The binder covers a stretch of strands and neighbouring loops on a bacterial DUF2147 domain-containing protein, a surface where aromatic and aliphatic side chains lie among charged ones.

Target sequence: MKLFKNLFQIILLLFSIIQISQADESIVGIWQTIDDNTKQVRSLVELSIEDNKLYGKIIKLFPQDGDPQNPICEKCKNERRNKAIMGLQIIDGLSKKRDEWIDGEILDPDNGKTYDCKIWLDKGELKVRGYIGFFYRTQKWIRYTFTD

Starting minibinder, 93 residues: DEAARLREILEAAIAEAEEIRKDEGYESRFFGFFSSRDVDYIYNILRSMLDSLNSGSGTPAEVLREAAADASDFGFFDDDDDDDESLLEFLSQ

Co-folded model of the target and the binder:
């Protein structure tokens, strides 16, 4: 009888710890990348957290007319060279600081270059900022939800 | 030394922009933060900043203020507040 009550209390404590960890995963999920000019969705990127680092992987592409059907990263370096852009990890281990993810890079698979990157959630939208020196541009990615 | 830190940062950013510019025919299809025209523009600003700093024709603060005005089509330094004070604080680290 006493052993059962202690086991329930341990389980409840573990459940509380899991709920606290879940608050850090609000950025996790699938995001739509948007072309600023055409306003069309160009890809789906899945964000995940592993060992307190943020990662991002392309899980779907939406080619437009004239785009290659199976694009590769011709300009990527090392093991990514000539790999399919579909399935490619493009966000590589950002660290959380307050409400922002920093200290990492994003790969542009169109030119094979990485940029210093900052990512944060703002009013349900994902802000993705890439840098050259002090200069930056910010993209807005929209959460992907399965709807009819 | 603020000028020495700024020079180091400028040289690193110029090298980064030069690597991107080597890709003739670069075309952003999926994840373009910067067009090739954007990179050329940024490169020219960075070169002008370094030249002003090396010639002594501008202080680090003046060089940064002029660059911020020239870069109105981009974000410049990661701050929603007064950029001049934030940039000087950054350089003093």
């Amino acid at each position: 009888m006493k052993l059962f009550k202690n086991l329930f209390q341990i389980i409840l404590l573990l459940f509380s710890i899991i709920q606290i960890s879940q608050a850090d995963e609000s950025i996790v999920g699938i995001w739509q990348t948007i072309d600023d000019n055409t306003k069309q969705v160009r890809s789906l990127v899945e964000l995940s957290i592993e060992d307190n680092k943020l990662y991002g992987k392309i899980i779907k592409l939406f080619p437009q007319d004239g785009d290659p059907q199976n694009p590769i990263c011709e300009k990527c370096k090392n093991e990514r060279r000539n790999k399919a852009i579909m399935g490619l990890q493009i966000i590589d281990g950002l660290s959380k600081k307050r409400d922002e993810w920093i200290d990492g890079e994003i790969l542009d698979p169109d030119n094979g270059k990485t940029y210093d990157c900052k990512i944060w959630l703002d009013k349900g939208e994902l802000k993705v900022r890439g840098y050259i020196g002090f200069f930056y541009r910010t993209q807005k990615w929209i959460r992907y939800t399965f709807t009819d | 030394d603020e000028a020495a830190r700024l020079r180091e940062i400028l040289e690193a950013a110029i090298a980064e922009a030069e690597e991107i510019r080597k890709d003739e025919g670069y075309e952003s299809r999926f994840f373009g933060f910067f067009s090739s025209r954007d990179v050329d523009y940024i490169y020219n600003i960075l070169r002008s900043m370094l030249d002003s700093l090396n010639s002594g024709s501008g202080t680090p603060a003046e060089v940064l203020r002029e660059a911020a005005a020239d870069a109105s089509d981009f974000g410049f330094f990661d701050d929603d507040d007064d950029d001049d004070e934030s940039l000087l604080e950054f350089l003093s680290q």

Every structure and binding outcome described here is predicted by computation, and none is measured. Each variant makes replacements in the incumbent, the best binder so far, and is compared with it.

## Variant 1

What follows from changing glycine 32 to asparagine, phenylalanine 34 to tyrosine and leucine 64 to arginine? In a binder loop, Gly32's backbone hydrogen-bonds to target Gln139, and Phe34 lies against target Tyr115, Gly130, Tyr131, Ile132, Tyr136 and Arg137. Leu64, in helix 3, touches target Phe134.

Predicted affinity falls, and the starting design remains the incumbent. Asn32 only grazes the target, Tyr34 gains hydrogen bonds to the target backbone but loses Tyr131, and Arg64 finds no steady partner. No single replacement can be blamed.

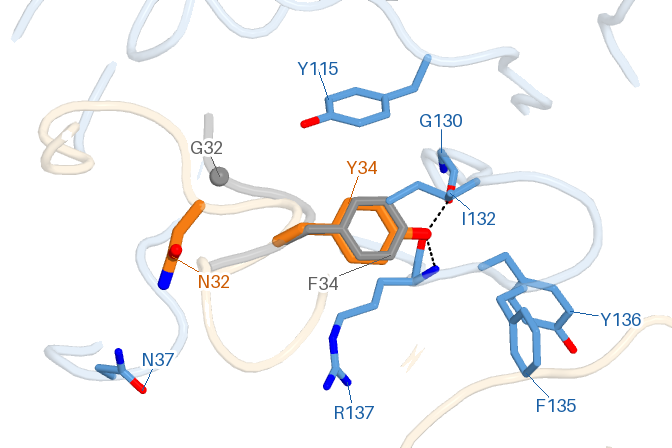
Phenylalanine 34 to tyrosine and glycine 32 to asparagine, with old side chains gray, new ones orange, and target residues including Tyr115, Gly130 and Arg137 blue. The close-ups each come from a single predicted structure, whose polar contacts are dashed; the text goes by what most predictions agree on, which may be fewer bonds.

## Variant 2

How does phenylalanine 34 to leucine fare alone, at the site lined by target Tyr115, Gly130 and their neighbours?

The replacement is predicted to be damaging and is dropped. Leu34 keeps target Tyr115, Ile132 and Arg137 but loses Gly130, Tyr131 and Tyr136, suggesting that it cannot fill the space a flat ring occupies.

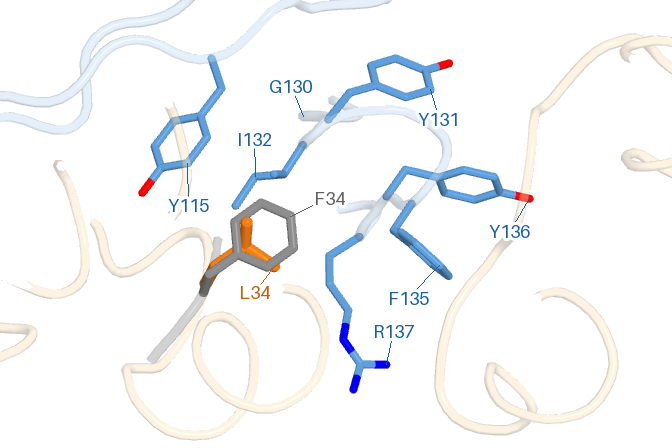
Phenylalanine 34 to leucine, beside target Tyr115, Ile132 and Tyr136.

## Variant 3

Binder loop residue Asp23 rests against target Lys75. What does aspartate 23 to tyrosine do?

Predicted affinity is about the same, so the incumbent stays. Tyr23 touches target Lys75 and Lys113, while binder Tyr26 loses its packing against target Asp110, which may offset the gain.

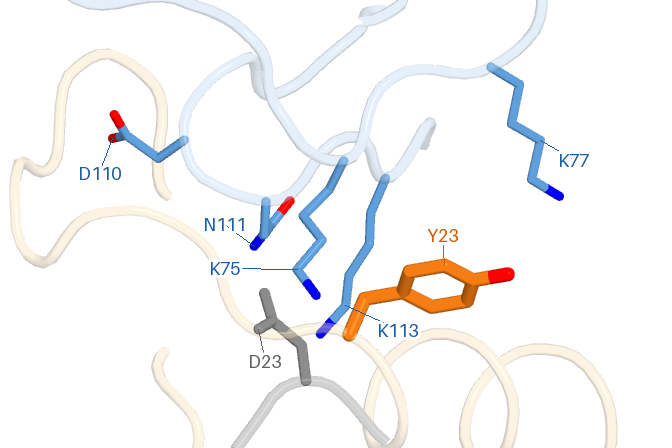
Aspartate 23 to tyrosine, near target Lys75 and Lys113.

## Variant 4

In binder helix 1, Ala13 just brushes target Ile132 and Gly133. What is the effect of alanine 13 to isoleucine?

The modelled interface improves, making this the incumbent. Ile13 settles against target Ile132, Gly133 and Phe134. The larger hydrocarbon side chain probably covers this nonpolar patch more fully, even though binder Glu16 no longer reaches target Ile132.

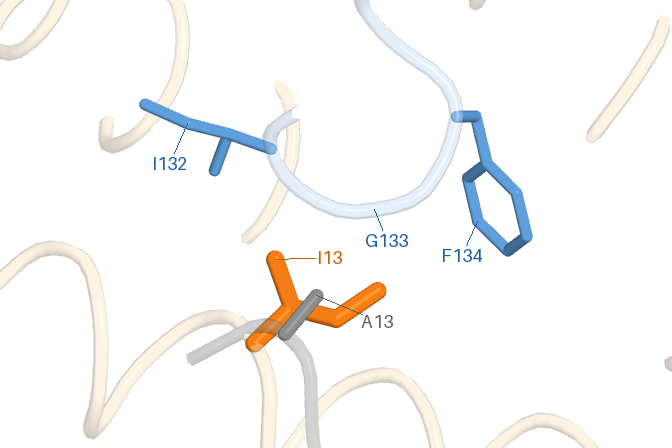
Alanine 13 to isoleucine, with target Ile132, Gly133 and Phe134.

## Variant 5

What happens with three loop replacements: serine 28 to leucine, phenylalanine 31 to leucine and phenylalanine 77 to glutamate? Ser28 grazes target Arg42 and Asp110, Phe31 contacts target Thr33, Ile90, Pro109 and Trp141, and Phe77 skims target Phe134 and Tyr136.

Predicted binding is stronger, and all three are carried forward. Leu28's backbone hydrogen-bonds to target Arg42. Leu31 sits against target Ile106, Asp108, Pro109 and Trp141, with backbone bonds to Asp110 and Gln139. Glu77 hydrogen-bonds to target Tyr131 and pairs backbones with Phe134. The loops may seat more closely, though the credit cannot be divided.

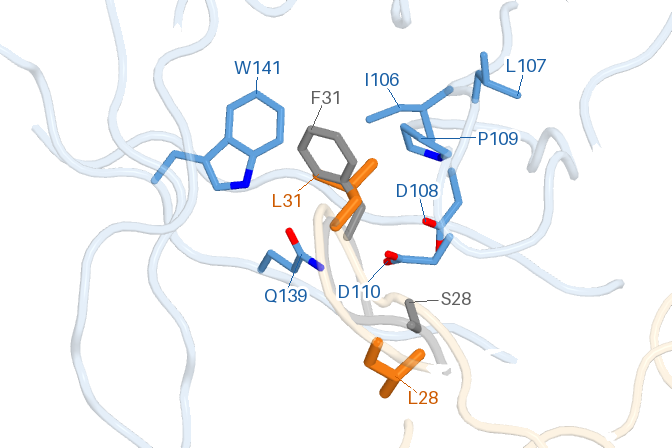
Phenylalanine 31 to leucine and serine 28 to leucine, with target Ile106, Asp110 and Trp141.

## Variant 6

How do arginine 29 to tyrosine, phenylalanine 34 to valine and leucine 87 to methionine fare together? Loop residue Arg29 forms a salt bridge with target Asp67 and contacts Pro68 and Asp110, Phe34 occupies its site by target Tyr115, and Leu87 in helix 4 touches target Phe134.

Predicted affinity decreases, and none is kept. Tyr29 lacks the salt bridge, Val34 reaches only target Tyr115 and Ile132, and Met87 preserves its contact. Given the leucine result at position 34, the still smaller valine is a likely contributor.

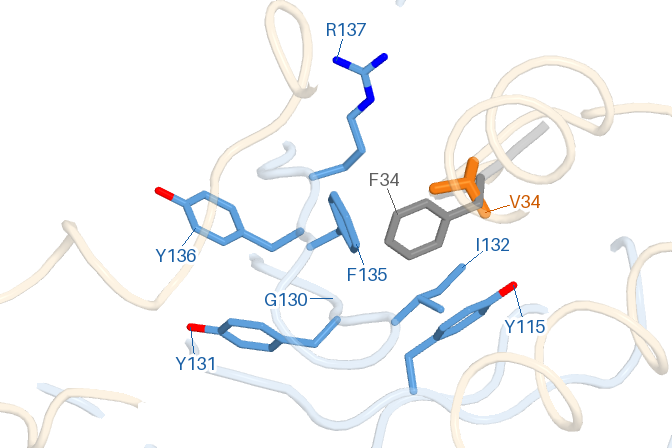
Phenylalanine 34 to valine, beside target Tyr115, Ile132 and Arg137.

## Variant 7

What comes of phenylalanine 33 to leucine, aspartate 38 to tyrosine and isoleucine 42 to tyrosine? Loop residue Phe33 lies across target Ile106, Tyr115, Val128, Arg129, Gly130 and Gln139. In helix 2, Asp38 pairs with target Arg137, and Ile42 touches target Ile132 and Phe135.

The modelled interface deteriorates, so the incumbent stands. Leu33 loses target Ile106, Val128 and Arg129, Tyr38 touches target Arg137 without a salt bridge, and Tyr42 trades target Ile132 for a hydrogen bond to Tyr136. Reduced nonpolar packing is a plausible cause, but no replacement is isolated.

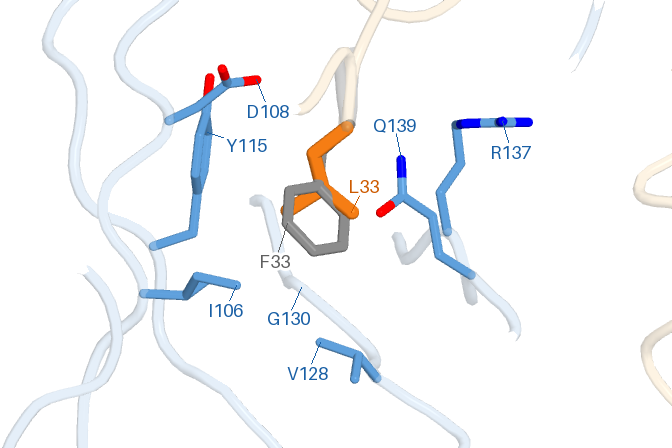
Phenylalanine 33 to leucine, among target Ile106, Val128 and Gln139.

## Variant 8

Binder Leu28 meets target Arg42 through a backbone hydrogen bond. How does leucine 28 to glutamine compare?

It is predicted to be tolerated, with no gain, and is not adopted. Gln28 only brushes target Arg42 and Asp110, so leucine here seems dispensable.

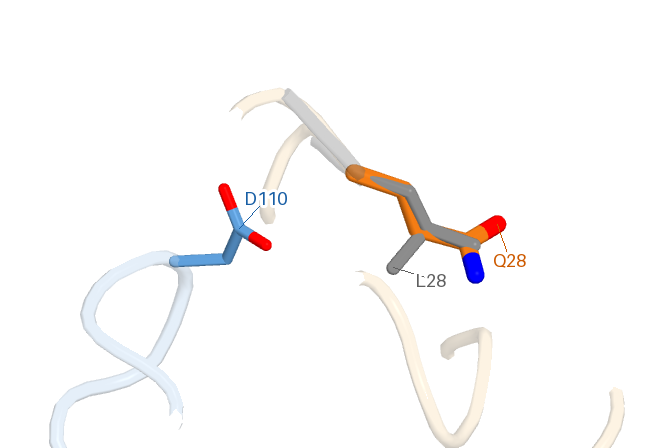
Leucine 28 to glutamine, near target Asp110.

## Variant 9

What results from arginine 29 to lysine, phenylalanine 34 to leucine and phenylalanine 76 to tyrosine? Arg29 pairs with target Asp67, Phe34 sits by target Tyr115 and Gly130, and loop residue Phe76 contacts target Phe134 and Phe135.

Predicted binding is weaker, and the variant is set aside. Lys29 retains the salt bridge, Leu34 again covers less surface, and Tyr76 has no steady target contact. Leu34 was unfavorable alone, so the part played by the others is uncertain.

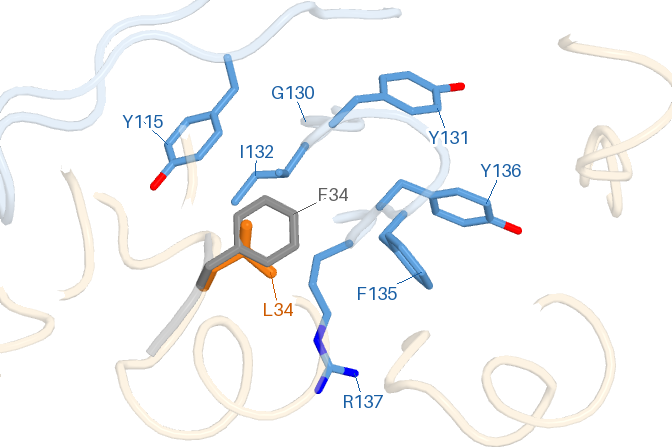
Phenylalanine 34 to leucine, with target Tyr115, Gly130 and Tyr131.

## Variant 10

How does the binder respond to glycine 32 to leucine, phenylalanine 74 to glutamate and glutamate 77 to tryptophan? Gly32's backbone now bonds to target Asp108 and Asp110, loop residue Phe74 leans on target Arg137, and Glu77 bonds to target Tyr131 and Phe134.

The combination is predicted to be damaging and is discarded. Leu32's backbone bonds to target Asp110 and Gln139, Glu74 scarcely reaches target Arg137, and Trp77 exchanges its hydrogen bonds for contact with target Tyr136. Any of these shifts could contribute.

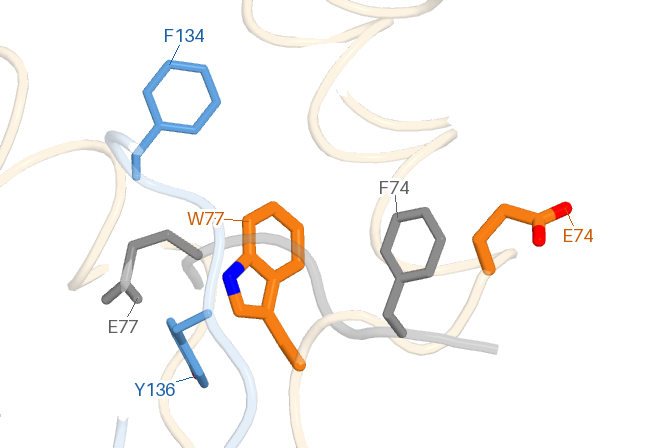
Glutamate 77 to tryptophan and phenylalanine 74 to glutamate near target Phe134 and Tyr136, with the old binder overlaid on the new pose.

## Variant 11

In the incumbent, Asp23 forms a salt bridge with target Lys75. What does aspartate 23 to alanine do?

Predicted affinity holds roughly level, and the incumbent stays. Ala23 touches target Asn111 instead. The salt bridge apparently adds little, as is common where water competes for charged groups.

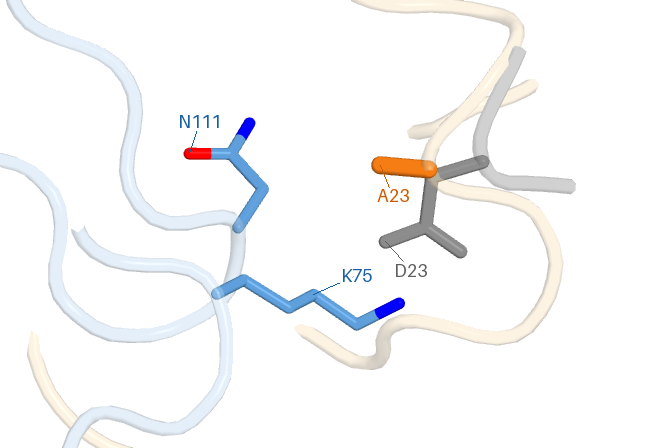
Aspartate 23 to alanine, with target Lys75 and Asn111.

## Variant 12

What follows from glycine 32 to serine, where the binder backbone bonds to target Asp108 and Asp110?

Predicted affinity falls, so glycine is retained. Ser32 hydrogen-bonds to target Asp108, but its backbone switches to Gln139, and binder Arg29 loses target Asp67. Glycine probably permits a loop shape that even a small side chain disturbs.

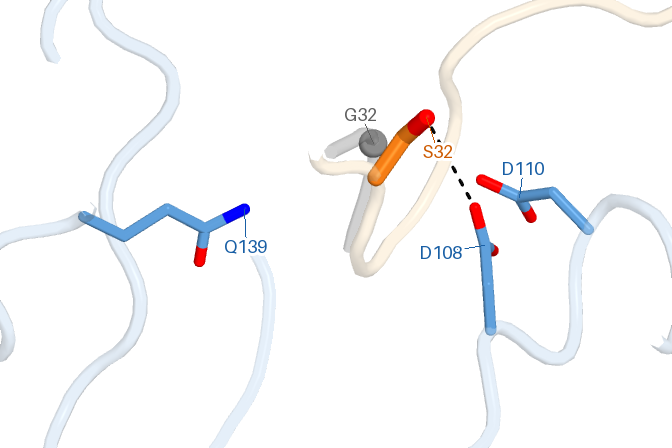
Glycine 32 to serine, beside target Asp108, Asp110 and Gln139.

## Variant 13

The backbone of binder loop residue Asp73 hydrogen-bonds to target Arg137. How does aspartate 73 to asparagine fare?

Predicted binding is essentially unchanged, and the incumbent remains. Asn73 makes the same bond, which should not require a charged side chain.

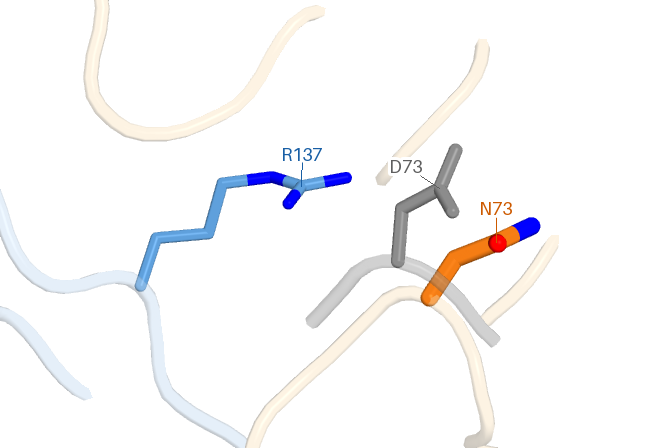
Aspartate 73 to asparagine, next to target Arg137.

## Variant 14

What happens with arginine 29 to methionine, phenylalanine 30 to methionine and leucine 31 to glutamine? Along this loop, Arg29 pairs with target Asp67, Phe30 contacts target Leu61, Pro71, Ile85, Pro109 and Asp110, and Leu31 lies by target Ile106 and Trp141.

The modelled interface deteriorates, and nothing is carried forward. Met29 touches target Asp110 but forms no salt bridge, Met30 has no steady partner, and Gln31 moves to target Asp35. Lost hydrophobic anchoring is a likely cause, though the individual effects are unresolved.

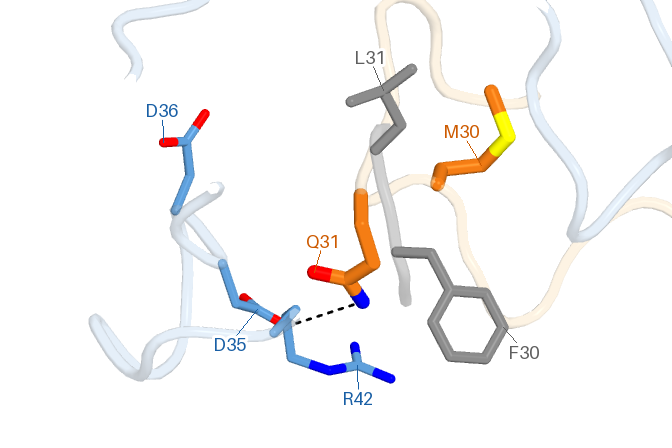
Leucine 31 to glutamine and phenylalanine 30 to methionine near target Asp35, Asp36 and Arg42, with the old binder overlaid on the new pose.

## Variant 15

Binder Asp38 forms a salt bridge from helix 2 to target Arg137. What is the effect of aspartate 38 to serine?

The replacement is predicted to be tolerated but does not displace the incumbent. Ser38 hardly reaches target Arg137, suggesting that this salt bridge is also expendable.

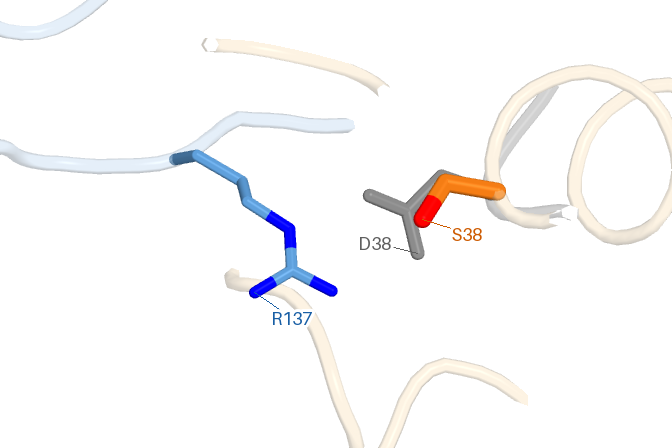
Aspartate 38 to serine, near target Arg137.

## What the target wants

The best design overall is variant 5, which differs from the start by Ile13, Leu28, Leu31 and Glu77.

Final sequence: DEAARLREILEAIIAEAEEIRKDEGYELRFLGFFSSRDVDYIYNILRSMLDSLNSGSGTPAEVLREAAADASDFGFEDDDDDDDESLLEFLSQ

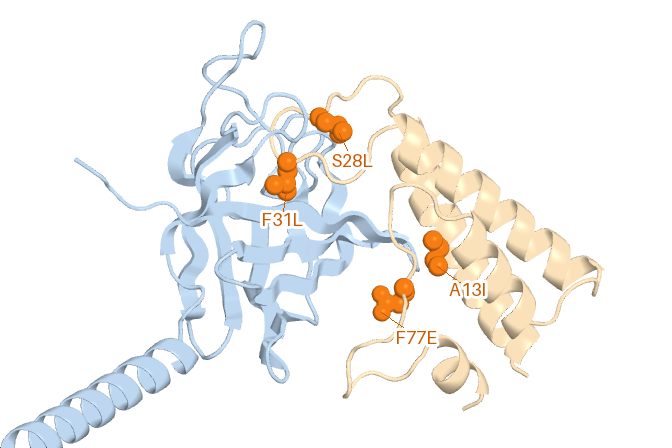
The whole final complex, with the target pale blue, the binder pale orange and side chains that differ from the start as orange spheres.

The predictions favor a binder loop at positions 30 to 34 that buries hydrophobic side chains while its backbone bonds to target Asp108, Asp110 and Gln139. Single replacements support phenylalanine at 34 and glycine at 32, along with isoleucine at helix position 13 against target Ile132 to Phe134. Support for binder Phe30, Leu31 and Phe33, and for aromatic Phe74 and Phe76 beside a hydrogen-bonding Glu77, is less direct because it comes from combined replacements.

Binder positions 23, 28, 38 and 73 accept the alternatives tried with little change in predicted affinity. The predictions argue against shrinking Phe34, adding a side chain at 32 and, more tentatively, giving up the nonpolar packing of the neighbouring loop residues.